# Antibody Fv variants against 40S ribosomal protein S13

The target was the eukaryotic 40S ribosomal protein S13.

Target sequence: MFSKISNVCKGMAPEIPEDLYHLVKKAVSIRKHLERCRKDRDSKYRLILVESRIHRLARYYKTSKALPPSWRYESSTASTLIG

Starting binder, heavy and light chains, with residues numbered sequentially along each chain: VH: EVQLQQSGPELVQPGASVKISCKTSGYTEIPNVIHWVKQSHGKSLEWIGGIIITYGTASYKQSFKDKATLTVDKSSSTAYMELNSLTSEDSAVYYCATAFFLYWGQGTLVTVSA VL: DILLTQSPAILSVSPGERVSFSCRASQSVSFDLHWFQQRINGSPRLLIEYTEDLMSGIPSRFSGSGSGTDFTLTINSVESEDIADYYCQQDASSPPTFGSGTKLEIK

Binding was never measured here; every structure and every effect described below was computed by a structure prediction model.

## 1. Heavy Val33 and Phe100

For the variant with leucine in place of heavy Val33 and glutamate in place of heavy Phe100, binding was predicted to be far weaker than that of the incumbent, here the starting design. In the incumbent, Val33 (CDR-H1) packed on target Leu49, while Phe100 (CDR-H3) lay against target Ser52, Arg53 and Arg56. The variant's pose was too uncertain to read new contacts. Glutamate could in principle attract the arginines, but it gives up the bulk and aromatic surface of phenylalanine, which may have mattered more. The starting design stayed the incumbent.

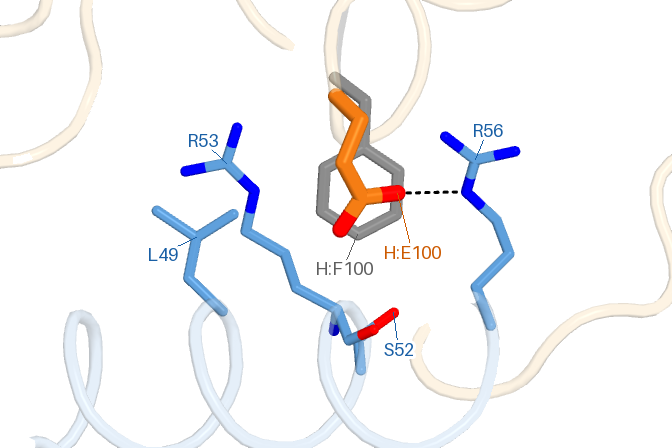
Glutamate in place of heavy Phe100 (old side chain gray, new one orange), near target Leu49, Ser52, Arg53 and Arg56 (blue). Here and below, any dashes link polar atoms that lie close in one sampled model; the description keeps to bonds found in a majority of the models.

## 2. Light Asp32 and Glu52

With phenylalanine in place of light Asp32 and aspartate in place of light Glu52, contact with the target was expected to weaken greatly. Asp32 (CDR-L1) had formed a salt bridge with target Arg53, and Glu52 (CDR-L2) had packed on target Lys4. No reliable placement emerged for the variant. Phenylalanine carries no charge to pair with Arg53, a plausible part of the loss, though the two mutations were not separated. The incumbent was kept.

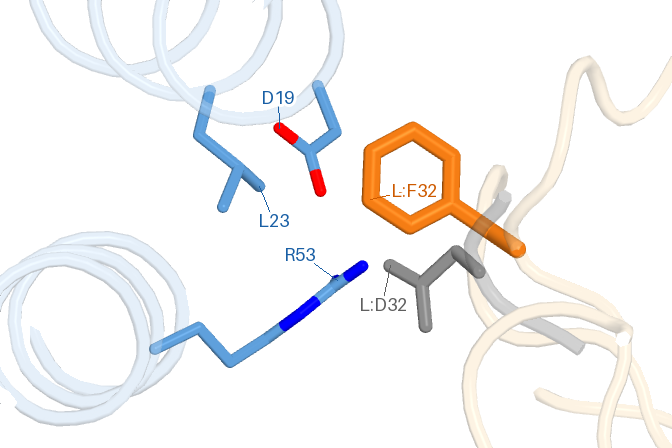
Phenylalanine in place of light Asp32, with target Asp19, Leu23 and Arg53.

## 3. Light Tyr50 and Asp91

Introducing lysine in place of light Tyr50 and arginine in place of light Asp91 was predicted to lower the binder's affinity for the target sharply. Tyr50 (CDR-L2) had hydrogen-bonded to target Arg53, packed on target Leu57 and used its backbone to reach target Lys4. Asp91 (CDR-L3) had made salt bridges with target Arg46 and Arg53. The variant's interface could not be modelled with confidence. Two new positive charges beside a basic surface would probably repel it. The incumbent was unchanged.

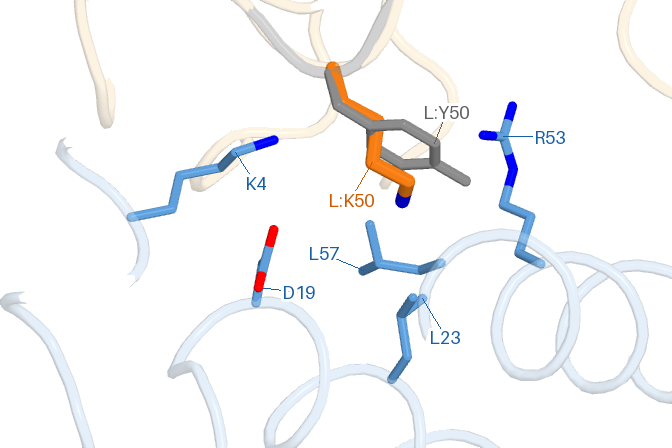
Lysine in place of light Tyr50, laid onto the earlier design's pose, with target Lys4, Asp19, Leu23, Arg53 and Leu57.

## 4. Light Glu52 and Asp91

Relative to the incumbent, glutamine in place of light Glu52 and serine in place of light Asp91 made the binder a much poorer predicted binder of the target. Glu52 had packed on target Lys4, and Asp91 had held target Arg46 and Arg53 through salt bridges. Again the new contacts could not be trusted. Both mutations removed a negative charge facing basic residues, which may explain the drop, but their shares are unknown. The incumbent stood.

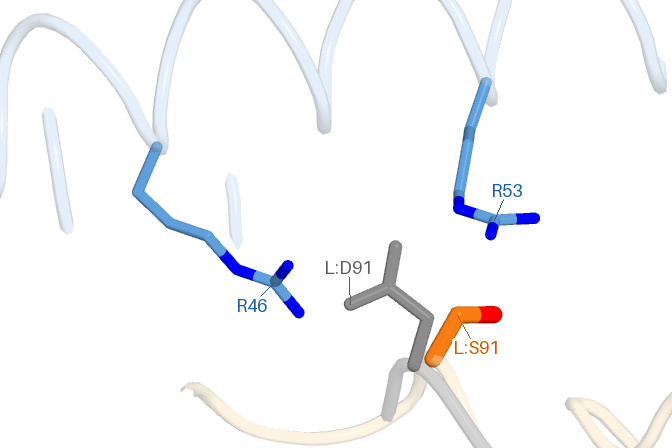
Serine in place of light Asp91, laid onto the earlier design's pose, with target Arg46 and Arg53.

## 5. Heavy Ile51 and light Phe31

For the variant with histidine in place of heavy Ile51 and isoleucine in place of light Phe31, binding was predicted to be weaker than the incumbent's. Ile51 (CDR-H2) had only grazed target Tyr45, whereas Phe31 (CDR-L1) had packed on target Lys4 and Asp19. The variant's pose was not dependable. Isoleucine lacks the flat aromatic surface of phenylalanine, a possible cost, but the paired histidine leaves the cause open. The incumbent was retained.

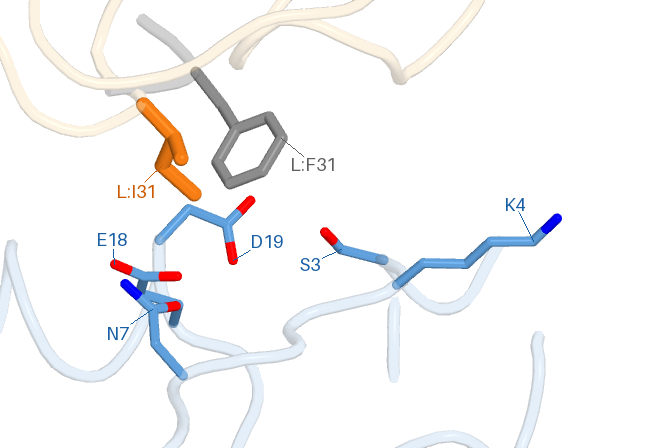
Isoleucine in place of light Phe31, with target Ser3, Lys4, Asn7, Glu18 and Asp19.

## 6. Light Phe31 and Asp53

With tyrosine in place of light Phe31 and isoleucine in place of light Asp53, contact with the target was expected to strengthen. Phe31 had packed on target Lys4 and Asp19; Tyr31 instead hydrogen-bonded to target Glu18 and packed on Glu18, Asp19 and His22. Asp53 (CDR-L2) had bridged to Lys4 and hydrogen-bonded to target Tyr60; Ile53 kept only the packing on Tyr60. Tyrosine's added hydroxyl, which can hydrogen-bond, may have helped, though the pair was not separated. Both mutations were carried forward in the new incumbent.

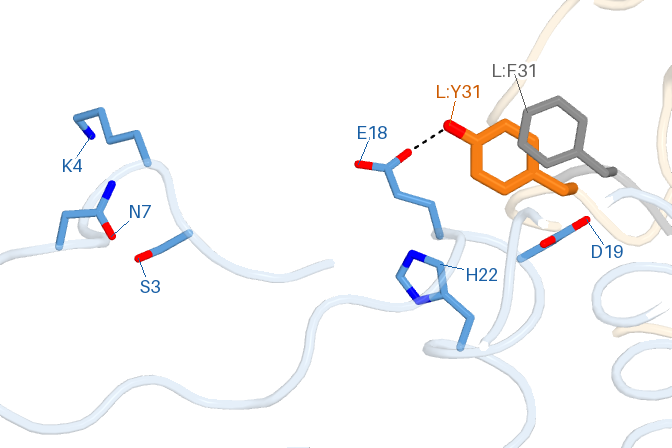
Tyrosine in place of light Phe31, with target Ser3, Lys4, Asn7, Glu18, Asp19 and His22.

## 7. Heavy Ser59 and Phe100

Introducing histidine in place of heavy Ser59 and tryptophan in place of heavy Phe100 was predicted to lower the binder's affinity for the target. Locally, little was lost: His59 (CDR-H2) kept the hydrogen bond to target Asp42 and the packing on target Tyr45, and Trp100 still covered target Ser52, Arg53 and Arg56. Elsewhere, however, heavy Lys65 lost its salt bridge with Asp42, and light Ser30 left target His22. Those losses may account for the decline. The incumbent remained.

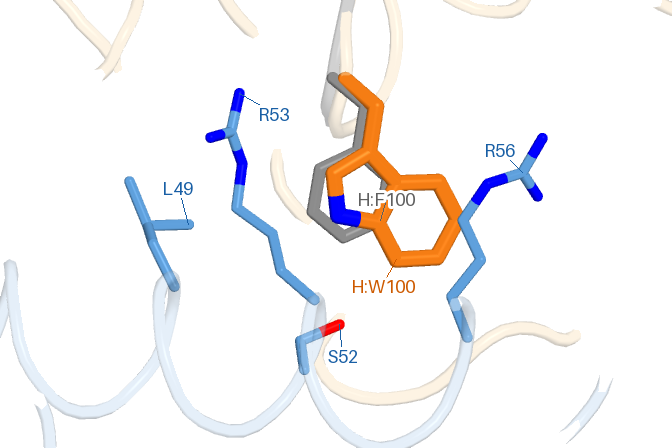
Tryptophan in place of heavy Phe100, with target Leu49, Ser52, Arg53 and Arg56.

## 8. Heavy Pro31 and Tyr55

Relative to the incumbent, methionine in place of heavy Pro31 and leucine in place of heavy Tyr55 made the binder a poorer predicted binder of the target. Pro31 (CDR-H1) had packed on target Ile48 and Ser52, but Met31 held no lasting contact. Tyr55 (CDR-H2) had packed on Ile48, which Leu55 scarcely reached. Light Ser30 and Tyr31 also lost target His22. Hydrophobic character alone evidently did not preserve the contacts around Ile48. The incumbent was kept.

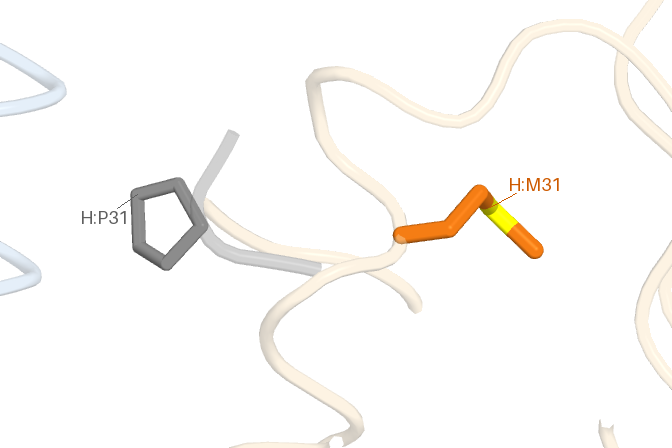
Methionine in place of heavy Pro31, with the old binder laid onto the new pose and no target residue close enough to be drawn.

## 9. Light Tyr31 and Met55

For the variant with asparagine in place of light Tyr31 and tyrosine in place of light Met55, binding was predicted to be far weaker than the incumbent's. Asn31 retained packing on target Asp19 but lost Tyr31's hydrogen bond to target Glu18 and its contacts with Glu18 and His22. Position 55 (CDR-L2) grazed target Arg56 before and after. Light Glu49 also lost its salt bridge with target Arg53, while heavy Val33 and Phe100 gained packing on target Tyr45 and Leu49. Asparagine's smaller, non-aromatic side chain probably covered too little. The incumbent did not change.

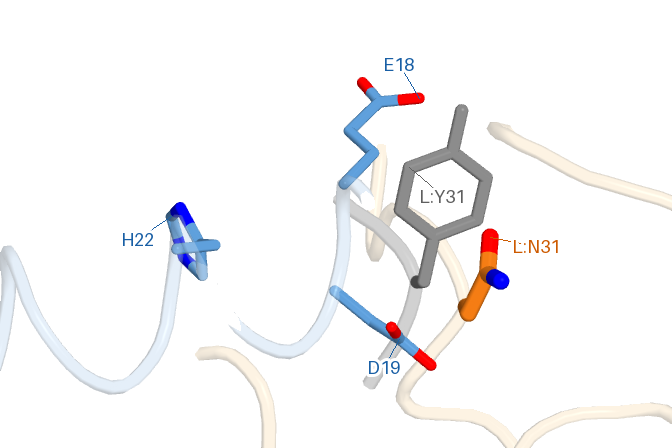
Asparagine in place of light Tyr31, with target Glu18, Asp19 and His22.

## 10. Light His34

With glutamate in place of light His34, contact with the target was expected to weaken. This happened even though Glu34 (CDR-L1) formed a salt bridge with target Arg53, which His34 had only brushed, and light Asp32 gained one too. Meanwhile heavy Lys65 lost its salt bridge with target Asp42, and light Ser30 and Tyr31 lost target His22. The new charge pairs apparently did not make up for those losses. The incumbent was retained.

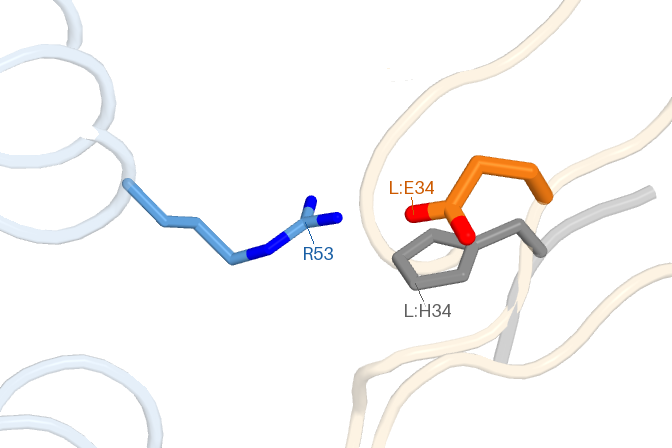
Glutamate in place of light His34, with target Arg53.

## 11. Heavy Pro31 and Gly50

Introducing methionine in place of heavy Pro31 and alanine in place of heavy Gly50 was predicted to lower the binder's affinity for the target severely. Pro31 had packed on target Ile48 and Ser52; Gly50 (CDR-H2) had just brushed target Tyr45. The model gave no trustworthy arrangement for the variant. Even alanine adds bulk where glycine has no side chain, so crowding is possible but unproven. The incumbent stayed in place.

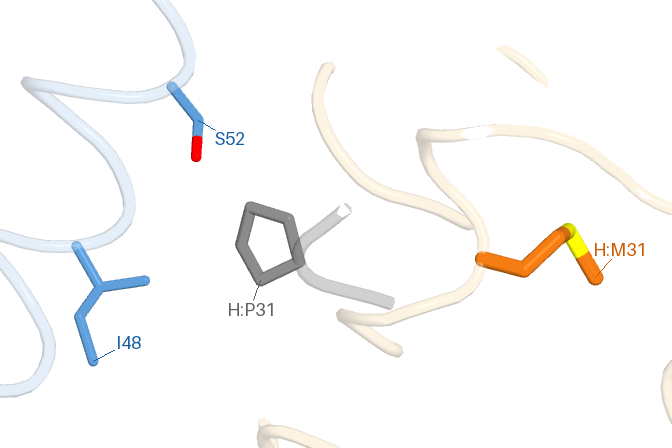
Methionine in place of heavy Pro31, laid onto the earlier design's pose, with target Ile48 and Ser52.

## 12. Heavy Ile30 and light Asp91

Relative to the incumbent, glutamate in place of heavy Ile30 and glutamate in place of light Asp91 made the binder a roughly equivalent predicted binder of the target. Position 30 (CDR-H1) touched target Ser52 only lightly in both versions. Glu91 reproduced Asp91's salt bridges with target Arg46 and Arg53 and its backbone hydrogen bond to Arg46. The retained negative charge probably explains the tolerance at position 91. Neither mutation was carried forward.

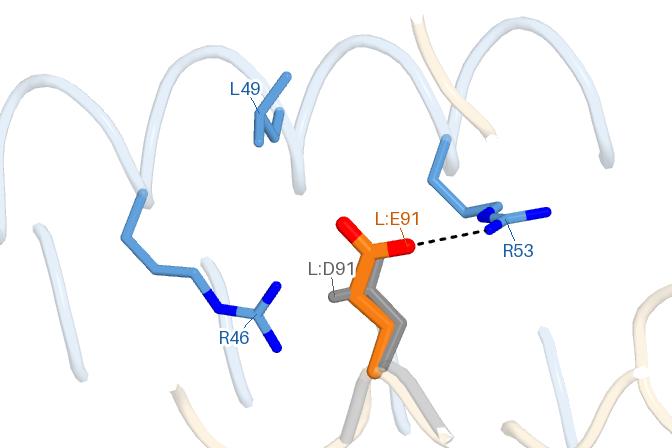
Glutamate in place of light Asp91, with target Arg46, Leu49 and Arg53.

## 13. Heavy Ile52

For the variant with histidine in place of heavy Ile52, binding was predicted to be far weaker than the incumbent's. Ile52 (CDR-H2) had packed on both target Tyr45 and Ile48; His52 kept Ile48 but lost Tyr45. With no other mutation present, the drop belonged to this one. Histidine is more polar than isoleucine, and so probably suits this hydrophobic contact less well. The incumbent was unchanged.

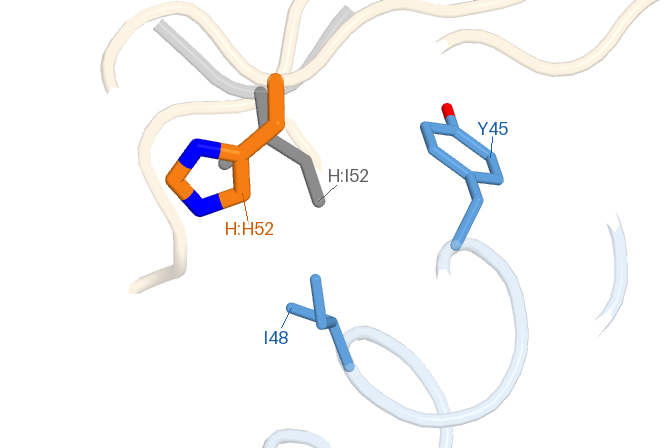
Histidine in place of heavy Ile52, with target Tyr45 and Ile48.

## 14. Light Glu49

With arginine in place of light Glu49, contact with the target was expected to weaken drastically. Glu49, a framework residue, had made salt bridges with target Arg53 and Arg56 and packed on Arg56. The variant's pose was too unsure to describe. Reversing the charge would turn attraction to these arginines into repulsion, the likely reason for the loss. The incumbent was kept.

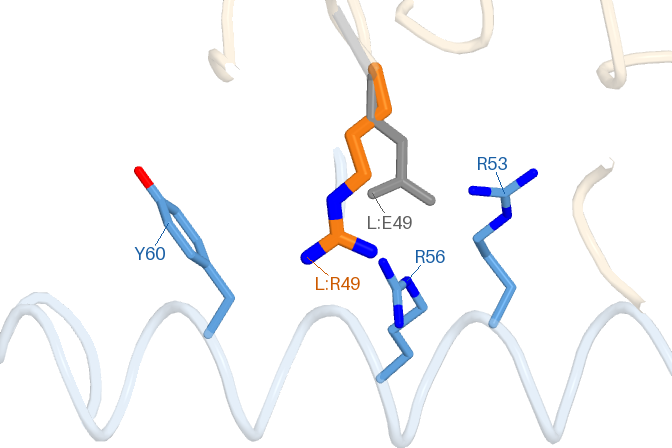
Arginine in place of light Glu49, laid onto the earlier design's pose, with target Arg53, Arg56 and Tyr60.

## 15. Heavy Ile52 and light Ile53

Introducing tyrosine in place of heavy Ile52 and leucine in place of light Ile53 was predicted to lower the binder's affinity for the target by a wide margin. Tyr52 still packed on target Ile48 but no longer on target Tyr45, while Leu53 kept its packing on target Tyr60. Heavy Phe100 gained target Leu49. Tyrosine, like histidine, is more polar than isoleucine, which may again have counted against position 52. The incumbent remained.

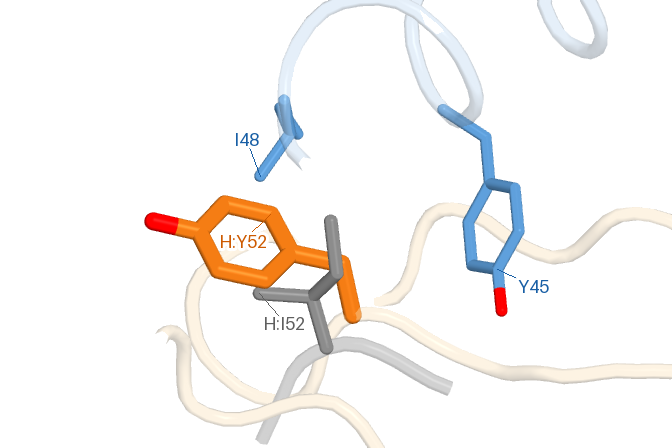
Tyrosine in place of heavy Ile52, with target Tyr45 and Ile48.

## 16. Light Ala92

Relative to the incumbent, aspartate in place of light Ala92 made the binder a better predicted binder of the target. The backbone at position 92 (CDR-L3) hydrogen-bonded to target Lys26 and Arg46 before and after, and Asp92 added a salt bridge with Lys26. Light Tyr50 regained its hydrogen bond to target Arg53, though it lost target Asp19, and light Tyr31 lost target His22. Placing a negative charge beside Lys26 is the likeliest benefit. This mutation joined the new incumbent.

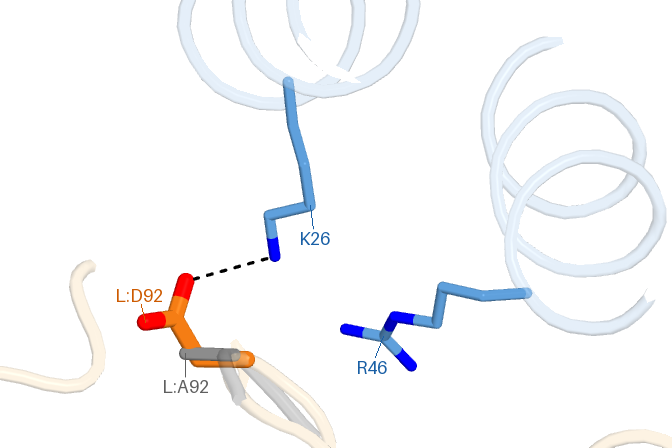
Aspartate in place of light Ala92, with target Lys26 and Arg46.

## 17. Heavy Thr57 and Leu102

For the variant with leucine in place of heavy Thr57 and aspartate in place of heavy Leu102, binding was predicted to be stronger than the incumbent's. Thr57 (CDR-H2) had packed on target Tyr45 alone; Leu57 also covered target Arg41 and Lys44. Leu102 (CDR-H3) had packed on target Arg56, with which Asp102 formed a salt bridge. Wider hydrophobic cover and a new charge pair could both have contributed, in unknown proportion. Both mutations were carried forward.

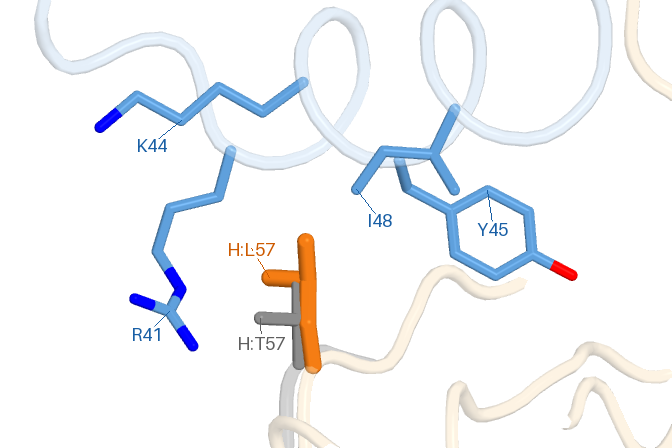
Leucine in place of heavy Thr57, with target Arg41, Lys44, Tyr45 and Ile48.

## The final design and what this target favors

This last variant was the overall best, predicted to bind far better than the starting design. It combined light Tyr31, Ile53 and Asp92 with heavy Leu57 and Asp102.

Final binder, heavy and light chains: VH: EVQLQQSGPELVQPGASVKISCKTSGYTEIPNVIHWVKQSHGKSLEWIGGIIITYGLASYKQSFKDKATLTVDKSSSTAYMELNSLTSEDSAVYYCATAFFDYWGQGTLVTVSA VL: DILLTQSPAILSVSPGERVSFSCRASQSVSYDLHWFQQRINGSPRLLIEYTEILMSGIPSRFSGSGSGTDFTLTINSVESEDIADYYCQQDDSSPPTFGSGTKLEIK

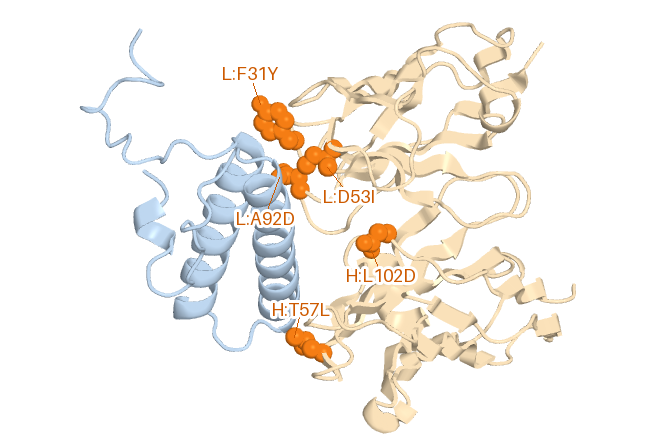
The whole final complex, with the target pale blue, the binder pale orange and the side chains that differ from the start shown as orange spheres.

The predictions favor a binder that sets acids against the target's basic helices. Light Glu49 should stay negative: arginine there, tested alone, was very costly. Light Asp91 faces Arg46 and Arg53, where glutamate was tolerated but serine and arginine came with large losses, each alongside another mutation. Light Asp92, tested alone, helped beside Lys26, and heavy Asp102 may help at Arg56. Acids are not universally welcome, however: light Glu34 gained a salt bridge and still fared worse.

Around Tyr45 and Ile48, the heavy chain needs hydrophobic cover. Ile52 is best left alone, and Leu57 looks useful. Pro31 also seems worth keeping, since methionine appeared in two losing pairs. Heavy Phe100 lies over Ser52, Arg53 and Arg56; neither glutamate nor tryptophan improved the designs carrying them, though both had partners.

At light position 31, near Glu18 and Asp19, tyrosine is the favored choice; isoleucine and asparagine accompanied losses, again in pairs. Above all, the predictions advise against adding positive charge to the light-chain surface that meets Arg46, Arg53 and Arg56.